Substitutions in a nanobody facing the Arg24 groove of a WPP domain-containing protein

The most distinctive residue of this site is Arg24 of the target, a positive charge set among largely greasy helix residues: Val21, Leu35, Leu78, Ile85, Met89 and Leu90. The target is a WPP domain-containing protein from Araucariaceae, and the sequence used may be one domain of it. Polar groups on Thr17, Gln79, Ser82 and Ser86 lie nearby, and a loop containing Phe8, Ser9 and Leu10 borders the site. All structures and rankings described here are computed; nothing has been measured in an assay.

Target: MAASQFSFSLWPPSERTRAAVVERMEKTLSSPSVLSKKYGQFDTEQAYSVAKRIEEEAFAASKDAATSESGDNGSHVLQFYSKEISKRMLEAAKSHASNQNTPHDNHSVSQEGAPNPATQASDS

The binder is a nanobody, numbered sequentially along the chain shown.

Starting design: QVQLQESGGGLVQPGGSLRLSCAASGTIFIILYEGWYRQAPGKERELVASILSDVRKKYAESVEGRFTISRDNVKNTLYLQMNSLKPEDTAMYYCRDQVTGSWGQGTQVTVSS

A model of the two together, with the target as the first chain:
């Protein structure tokens, strides 16, 4: 038996929910955080533009997952959506670090690592 | 990998308040669906509160009106404000990332009469 969950629809998110996700991404990218500490902060305008793109891409990918698998109340699709967002945020942060910090404390991140974290201890 | 760290538990008198925190660390940057669970000795672990990224919040009936779930997106920290605590709230409290299925290690809340 799965752990209990409250009864409400998780998928698809409303327009308001999607906007909130974009705003959270923007703030995470443009504020001090684990991510920005490692890869550099985006300025606010750039963070919003990137967040908007990431959310749109993640949502589209998740619609495809939704048609291939019917979850209980949409929780599996929401999990996929969240994972897609996180992966794309990491990729964007790495790309940002390559472009931004070249002049001084330059740590070229052109090394195409898989998105695997350095701490390969996976959730498995 | 995500590591979740709960804190803020402790011993409190009935009617008191505590605020639990769950700090996420690691490479996961956005947690969209989160919950607080609790498990009293000899009982099943039960969902107490959940939050979907856009502030859609739900609570178990036993805590509604007394507990508030919230999040600080900059610190990537989930909170559970517990007011008007009762002895029945005594339990180990766990945060959970509903997306990855990851659990914290728990923080003990004891409400002594």
């Amino acid at each position: 038996m799965a752990a209990s969950q409250f009864s409400f629809s998780l998928w698809p998110p409303s327009e308001r929910t999607r906007a909130a996700v974009v705003e959270r991404m923007e703030k995470t990218l443009s504020s001090p955080s684990v991510l920005s500490k490692k890869y550099g902060q985006f300025d606010t305008e750039q963070a919003y533009s990137v967040a908007k793109r990431i959310e749109e891409e993640a949502f589209a990918a998740s619609k495809d997952a939704a048609t291939s698998e019917s979850g209980d109340n949409g929780s599996h699709v929401l999990q996929f959506y969240s994972k897609e967002i996180s992966k794309r945020m990491l990729e964007a942060a790495k790309s940002h670090a390559s472009n931004q910090n070249t002049p001084h404390d330059n740590h070229s991140v052109s090394q195409e690592g898989a998105p695997n974290p350095a701490t390969q201890a996976s959730d498995s | 990998q995500v590591q979740l760290q709960e804190s803020g538990g402790g011993l409190v008198q009935p009617g008191g308040s505590l605020r639990l925190s769950c700090a996420a660390s690691g490479t996961i940057f956005i947690i969209l669906y989160e919950g607080w669970y609790r498990q009293a000795p000899g009982k099943e672990r039960e969902l107490v509160a959940s939050i979907l990224s856009d502030v859609r919040k739900k609570y178990a009936e036993s805590v509604e009106g007394r507990f508030t779930i919230s999040r600080d997106n900059v610190k990537n920290t989930l909170y559970l404000q517990m007011n008007s605590l009762k002895p029945e709230d005594t339990a180990m409290y766990y945060c959970r990332d509903q997306v990855t299925g990851s659990w914290g290690q728990g923080t003990q809340v004891t409400v002594s009469s």

In the starting model, CDR1 of the binder supplies much of the contact. Ile30 packs against target Arg24, Ile85 and Met89, while the backbone of Ile31 hydrogen-bonds to Arg24. In CDR2, Asp54 hydrogen-bonds to target Thr17 and Arg56 to the backbone of Ser9. Binder Arg71 places a like charge close to Arg24. This design is the first template.

1. The first design carries Q98M and V99T, both in CDR3. In the template, Gln98 has no steady partner on the target, and Val99 packs against target Gln79. The pair is favored by the calculation and becomes the new template. Met98 only grazes target Gln5, and Thr99 still rests on Gln79. Contacts this similar do not explain the predicted gain, nor do they divide it between the two substitutions.

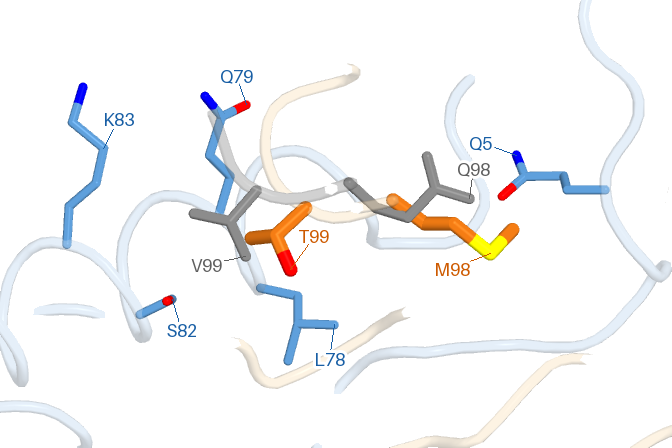
Close-up of V99T and Q98M with target residues Gln5, Leu78, Gln79, Ser82 and Lys83; the old side chains are gray, the new ones orange and the target's residues blue. Dashes in these pictures mark polar contacts in a single prediction; some don't hold up in repeat predictions, and the text doesn't count them.

2. The next design combines L32I and Y33R in CDR1. Leu32 packs on target Val21, Tyr81 and Ser82; Tyr33 lies against Phe8, Leu10 and Leu78. The pair ranks worse in the calculation, and the template is kept. Ile32 holds the old contacts and adds Leu78, but Arg33 keeps only Leu10. Binder Glu34 gains a salt bridge with target Arg24, which evidently does not compensate. A likely reason is that a charged side chain at position 33 suits these greasy neighbors poorly, though the pair is not separated.

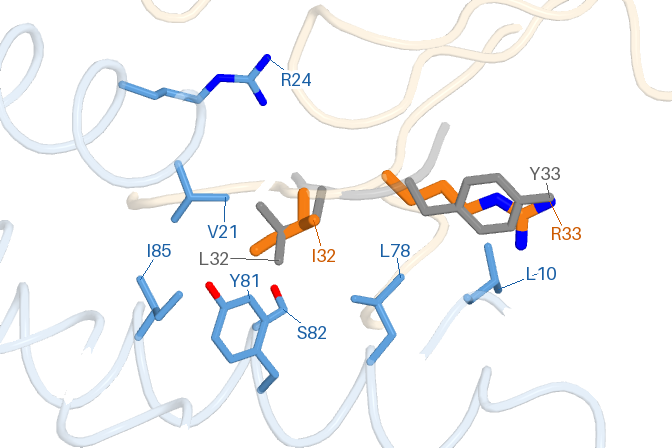
Close-up of L32I and Y33R with target residues Leu10, Val21, Arg24, Leu78, Tyr81, Ser82 and Ile85.

3. Two aromatic residues enter together in L32Y and T99F. The template's Leu32 touches target Val21, Tyr81 and Ser82, and its Thr99 packs on Gln79. Predicted binding is reduced, so the template stands. Phe99 gains contact with Leu78 and Ser82 and a backbone hydrogen bond to Gln79, yet Tyr32 moves to Arg24 and the whole pose shifts. The added bulk probably disturbs the fit of CDR1, where binder Phe29 loses target Leu35; which ring matters more is unresolved.

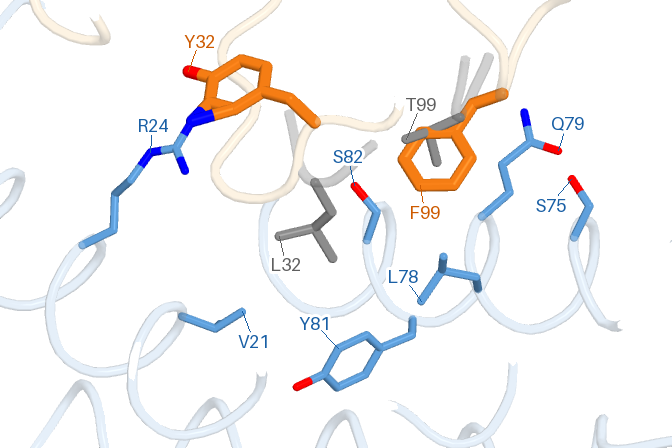
Close-up of T99F and L32Y with target residues Val21, Arg24, Ser75, Leu78, Gln79, Tyr81 and Ser82.

4. Here L32Y returns, now beside I31L. Ile31 contributes a backbone hydrogen bond to target Arg24, and Leu32 again covers Val21, Tyr81 and Ser82. The calculation strongly disfavors this design, and the template does not change. Leu31 takes over the greasy patch, packing on Val21, Leu78, Tyr81 and Ser82, while Tyr32 turns to Arg24. The two positions have in effect traded roles in a shifted pose, and the loss of Ile31's hydrogen bond may contribute to the large predicted loss.

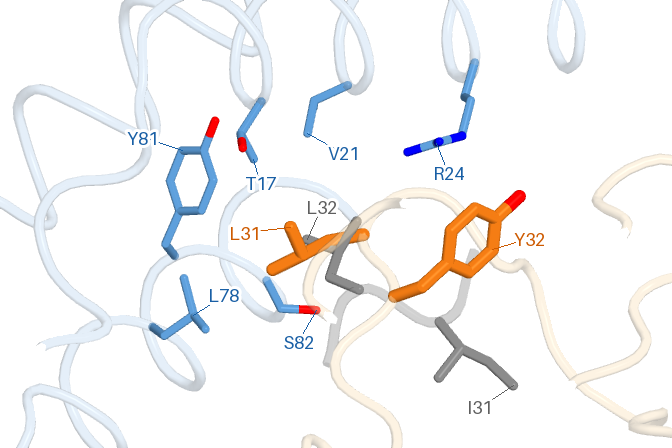
Close-up of I31L and L32Y, with the old binder laid onto the new pose, and target residues Thr17, Val21, Arg24, Leu78, Tyr81 and Ser82.

5. This design pairs I30T in CDR1 with V55G in CDR2. Ile30 packs on target Arg24, Met25, Ile85 and Met89 and makes a backbone hydrogen bond to Ser82; Val55 packs on Arg16. The substitutions are predicted to be very harmful together, and the template remains. The model no longer places the binder with confidence, so no new contacts can be read. Both changes remove greasy surface, which may be the reason, but their shares cannot be told apart.

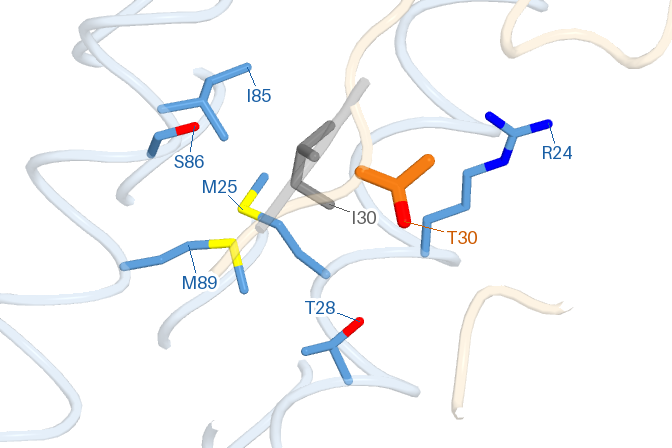
Close-up of I30T with target residues Arg24, Met25, Thr28, Ile85, Ser86 and Met89.

6. I28Y in CDR1 is combined with R56S in CDR2. Ile28 has no steady contact with the target, whereas Arg56 packs on Phe8 and hydrogen-bonds to the backbone of Ser9. The design ranks better in the calculation and is carried forward as the template. Tyr28 lightly touches target Val34, Ser56 lightly touches Thr17, and the pose shifts so that binder Leu32 reaches Arg24 and Ile85. The improvement may come from this rearrangement rather than from the new side chains' own slight contacts.

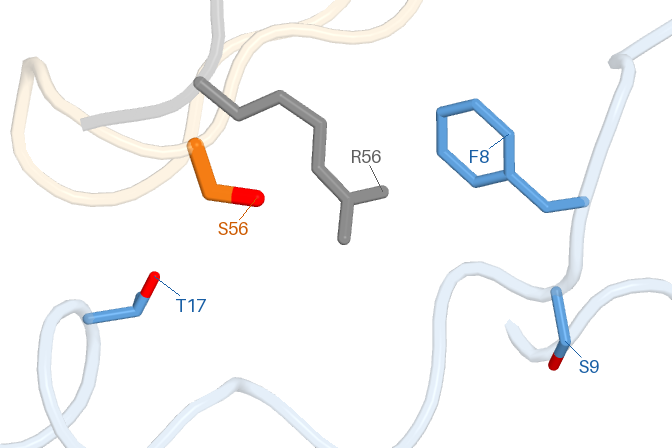
Close-up of R56S with target residues Phe8, Ser9 and Thr17.

7. A single substitution, M98R, tests CDR3. In the current template the backbone of Met98 hydrogen-bonds to target Gln79. The change is predicted to be very harmful, and the template is retained. Arg98 finds no steady partner, the pose shifts, and Leu32 leaves Arg24 and Ile85 for Tyr81 and Ser82. A likely reason is that the added positive charge has no compensating partner here.

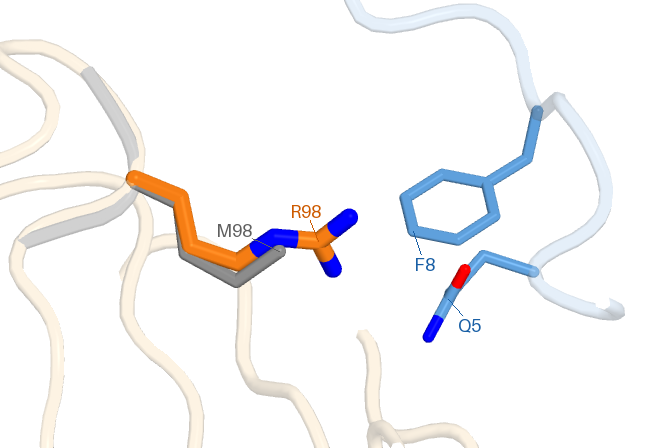
Close-up of M98R, with the old binder laid onto the new pose, and target residues Gln5 and Phe8.

8. F29I also stands alone. Phe29, in CDR1, packs on target Leu35, Tyr39 and Leu90. The calculation favors the substitution, which joins the template. Ile29 keeps Leu35 and Leu90, gives up Tyr39 and gains Ser86 and Met89, while binder Tyr28 now packs more firmly on Val34. The smaller, still greasy side chain probably fits better among these residues than the aromatic ring does.

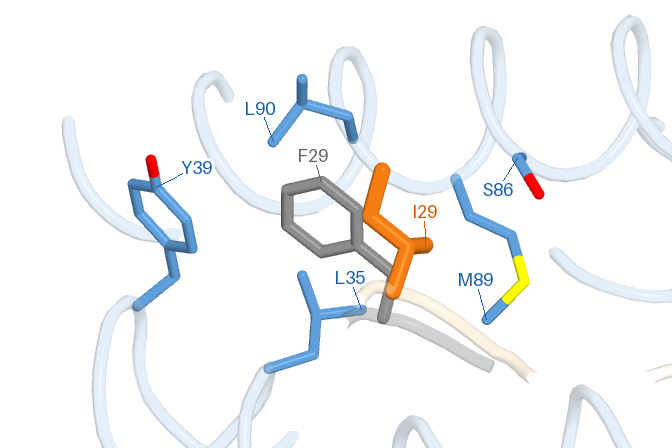
Close-up of F29I with target residues Leu35, Tyr39, Ser86, Met89 and Leu90.

9. T99V restores the starting residue at position 99, now in the improved template. Thr99 makes a backbone hydrogen bond to target Gln79, hydrogen-bonds to Ser82 and packs on Ser82 and Lys83. Predicted binding is greatly reduced, and Thr99 stays. Val99 packs only on Gln79, and the pose shifts. Valine is close to threonine in size but has no hydroxyl, so the lost polar contact with Ser82 is a plausible cause.

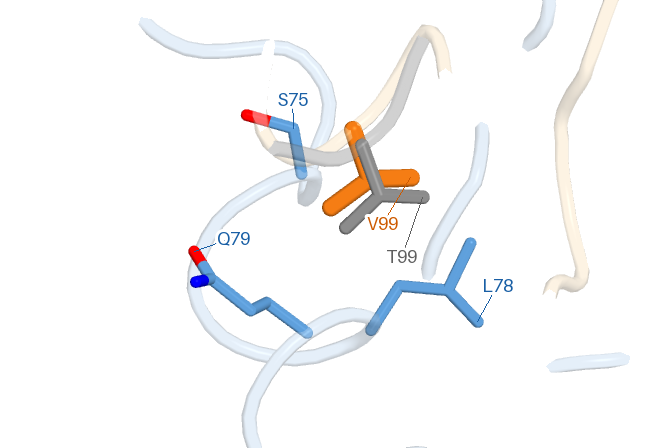
Close-up of T99V, with the old binder laid onto the new pose, and target residues Ser75, Leu78 and Gln79.

10. Y33S and T99W are made together. Tyr33 packs on target Leu78 and Gln79; Thr99 has the hydrogen bonds and packing just described. The pair ranks far worse in the calculation, leaving the template as it was. Ser33 only brushes Leu78, Trp99 packs on Ser82 alone, and Met98 loses its backbone hydrogen bond to Gln79. Shrinking one side chain while enlarging its partner probably spoils the fit, but neither change can be blamed separately.

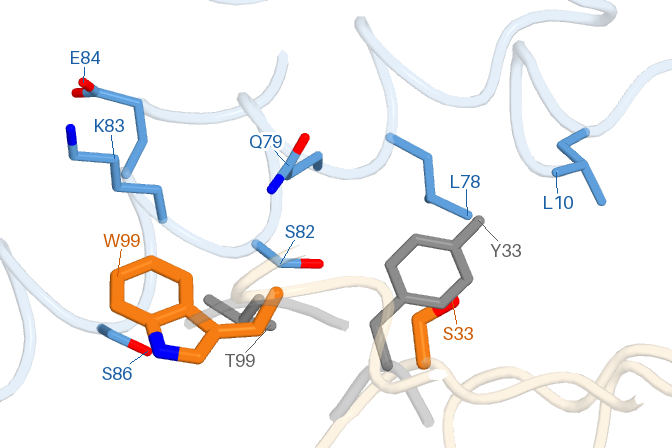
Close-up of T99W and Y33S with target residues Leu10, Leu78, Gln79, Ser82, Lys83, Glu84 and Ser86.

11. Milder changes follow: I30V and Y33F. Ile30 packs on target Arg24, Met25 and Met89, and Tyr33 on Leu78 and Gln79. Even so, the pair is disfavored by the calculation and is not adopted. Val30 loses Met25; Phe33 moves onto Val21, Leu78, Tyr81 and Ser82. Binder Asp54 also gains a salt bridge with Arg24. With contacts both gained and lost, the model gives no clear reason for the predicted loss, although valine's smaller greasy surface may contribute.

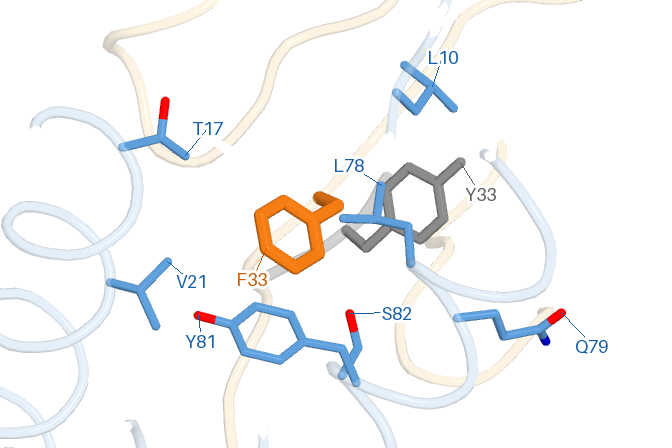
Close-up of Y33F with target residues Leu10, Thr17, Val21, Leu78, Gln79, Tyr81 and Ser82.

12. I31L appears again, this time with E34Q. Ile31 offers its backbone hydrogen bond to target Arg24, and Glu34 has no steady contact. Predicted binding is essentially unchanged, and the template is kept. Leu31 preserves the hydrogen bond, and Gln34 also lacks a steady partner. Asp54 gains a salt bridge with Arg24 while Leu32 loses its packing there. The pair seems harmless, probably because the key backbone contact survives.

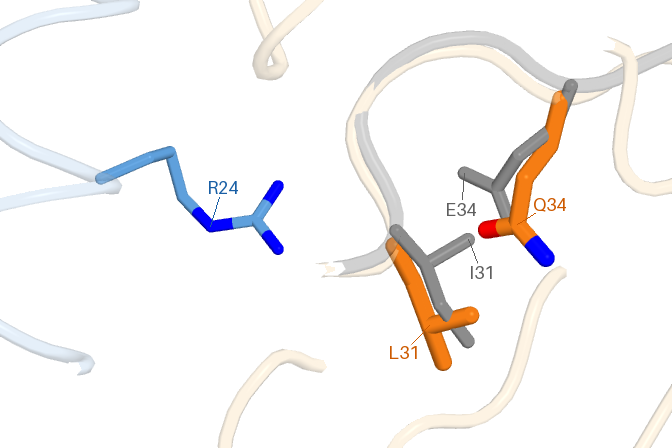
Close-up of I31L and E34Q with target residue Arg24.

13. S53G and V55K alter CDR2. Ser53 packs on target Ala20 and Val21, and Val55 on Thr17 and Ala20. The calculation strongly disfavors the pair, so the template is unchanged. No reliable placement emerges, and new contacts cannot be assigned. Losing the serine side chain and placing a charge beside Ala20 are both plausible causes, but they are not separated.

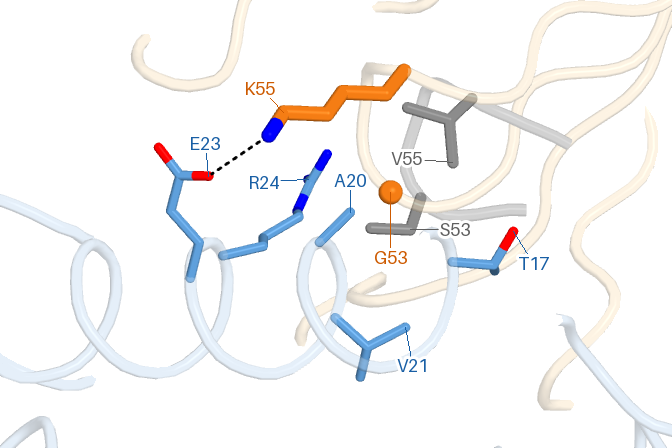
Close-up of V55K and S53G with target residues Thr17, Ala20, Val21, Glu23 and Arg24.

14. Y28T isolates position 28, where Tyr28 packs on target Val34. The design ranks worse in the calculation, and Tyr28 is retained. Thr28 makes only slight contact with Val34. The simplest inference is that the smaller side chain covers too little of the valine.

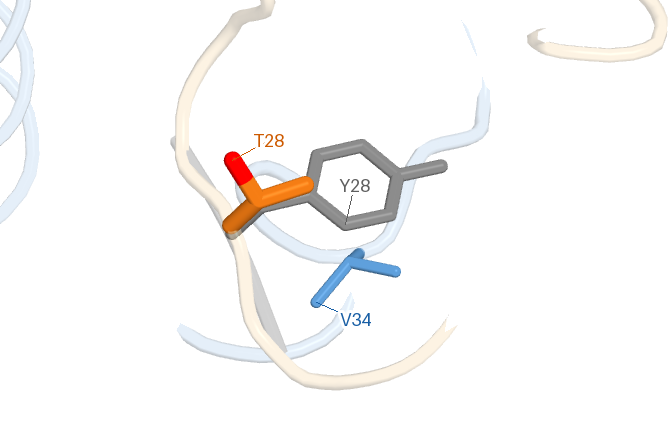
Close-up of Y28T with target residue Val34.

15. S53I tests a larger, greasy residue at position 53, where serine packs on target Ala20 and Val21. The result is a large predicted loss, and the template keeps its serine. Ile53 retains both contacts and adds Arg24, but the pose shifts and Ile29 loses Leu35, Met89 and Leu90. The extra bulk probably forces this shift, costing more elsewhere than it earns locally.

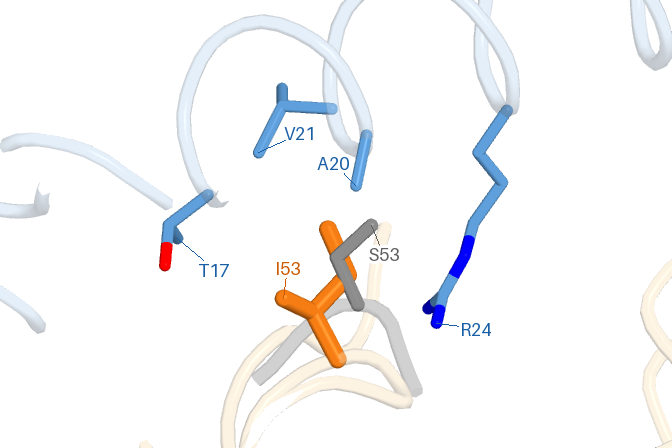
Close-up of S53I with target residues Thr17, Ala20, Val21 and Arg24.

16. Y28T is tried once more, now with V55G. Tyr28 packs on target Val34, and Val55 on Thr17 and Ala20. The combination is predicted to be very harmful, and the template is again kept. The binder has no dependable placement. Since Y28T alone gives a smaller predicted loss, the added V55G appears to do further damage, probably by removing greasy contact.

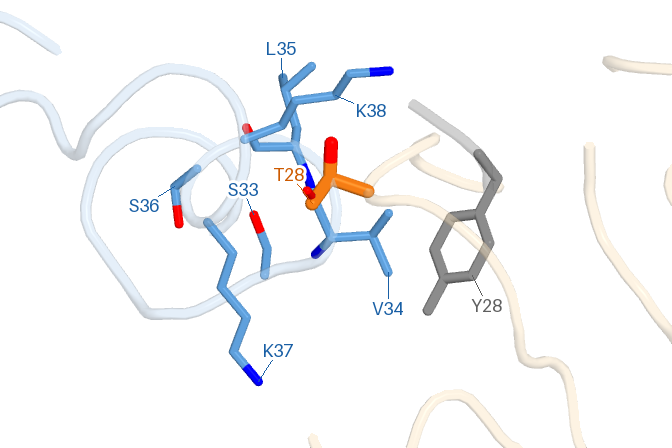
Close-up of Y28T, with the variant laid onto the earlier design's pose, and target residues Ser33, Val34, Leu35, Ser36, Lys37 and Lys38.

The best design overall is therefore the template set by F29I, which also carries Q98M, V99T, I28Y and R56S. It ranks far better than the starting design in the calculation, and its modelled interface is confident.

Final design: QVQLQESGGGLVQPGGSLRLSCAASGTYIIILYEGWYRQAPGKERELVASILSDVSKKYAESVEGRFTISRDNVKNTLYLQMNSLKPEDTAMYYCRDMTTGSWGQGTQVTVSS

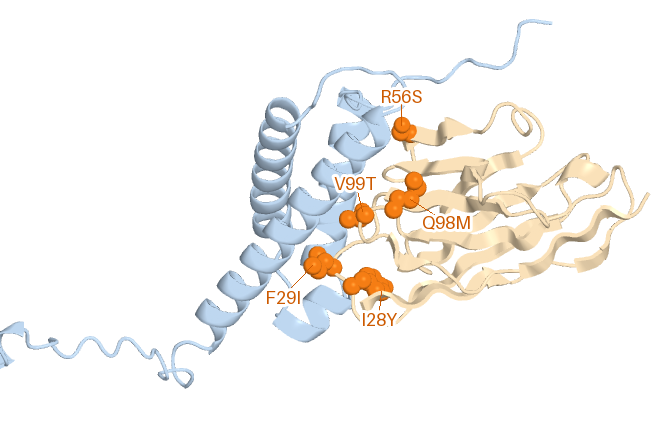
The whole final complex, with the target in pale blue, the binder in pale orange and the side chains that differ from the start as orange spheres.

What this target wants, as far as the predictions show, is a compact, greasy CDR1 supported by small, well-placed residues in CDR2 and CDR3. Position 29 favors isoleucine over phenylalanine against target Leu35, Ser86, Met89 and Leu90. Position 28 favors tyrosine over threonine against Val34; its advantage over the original isoleucine is seen only alongside R56S. Isoleucine at 30, leucine at 32 and tyrosine at 33 are the safest choices, since every design changing them ranks worse, but always in company with another substitution. At position 31 the backbone hydrogen bond to Arg24 seems to matter more than the choice between isoleucine and leucine.

In CDR2, position 53 favors serine over isoleucine, and glycine also fails there, though only beside V55K. Valine at 55 looks valuable against Thr17 and Ala20: glycine and lysine appear only in designs with large predicted losses, and the evidence against glycine is the stronger. In CDR3, position 99 favors threonine, which can hydrogen-bond to Ser82; valine alone is clearly disfavored, and the larger aromatics fare poorly in combination. Methionine at 98 is preferred to arginine, while its advantage over glutamine is not isolated.

The predictions advise against adding positive charge at position 98, bulk at position 53, or a new salt bridge to Arg24 for its own sake. Such bridges appear in designs that rank worse or no better, so the overall fit of the binder seems to count for more than any single added contact.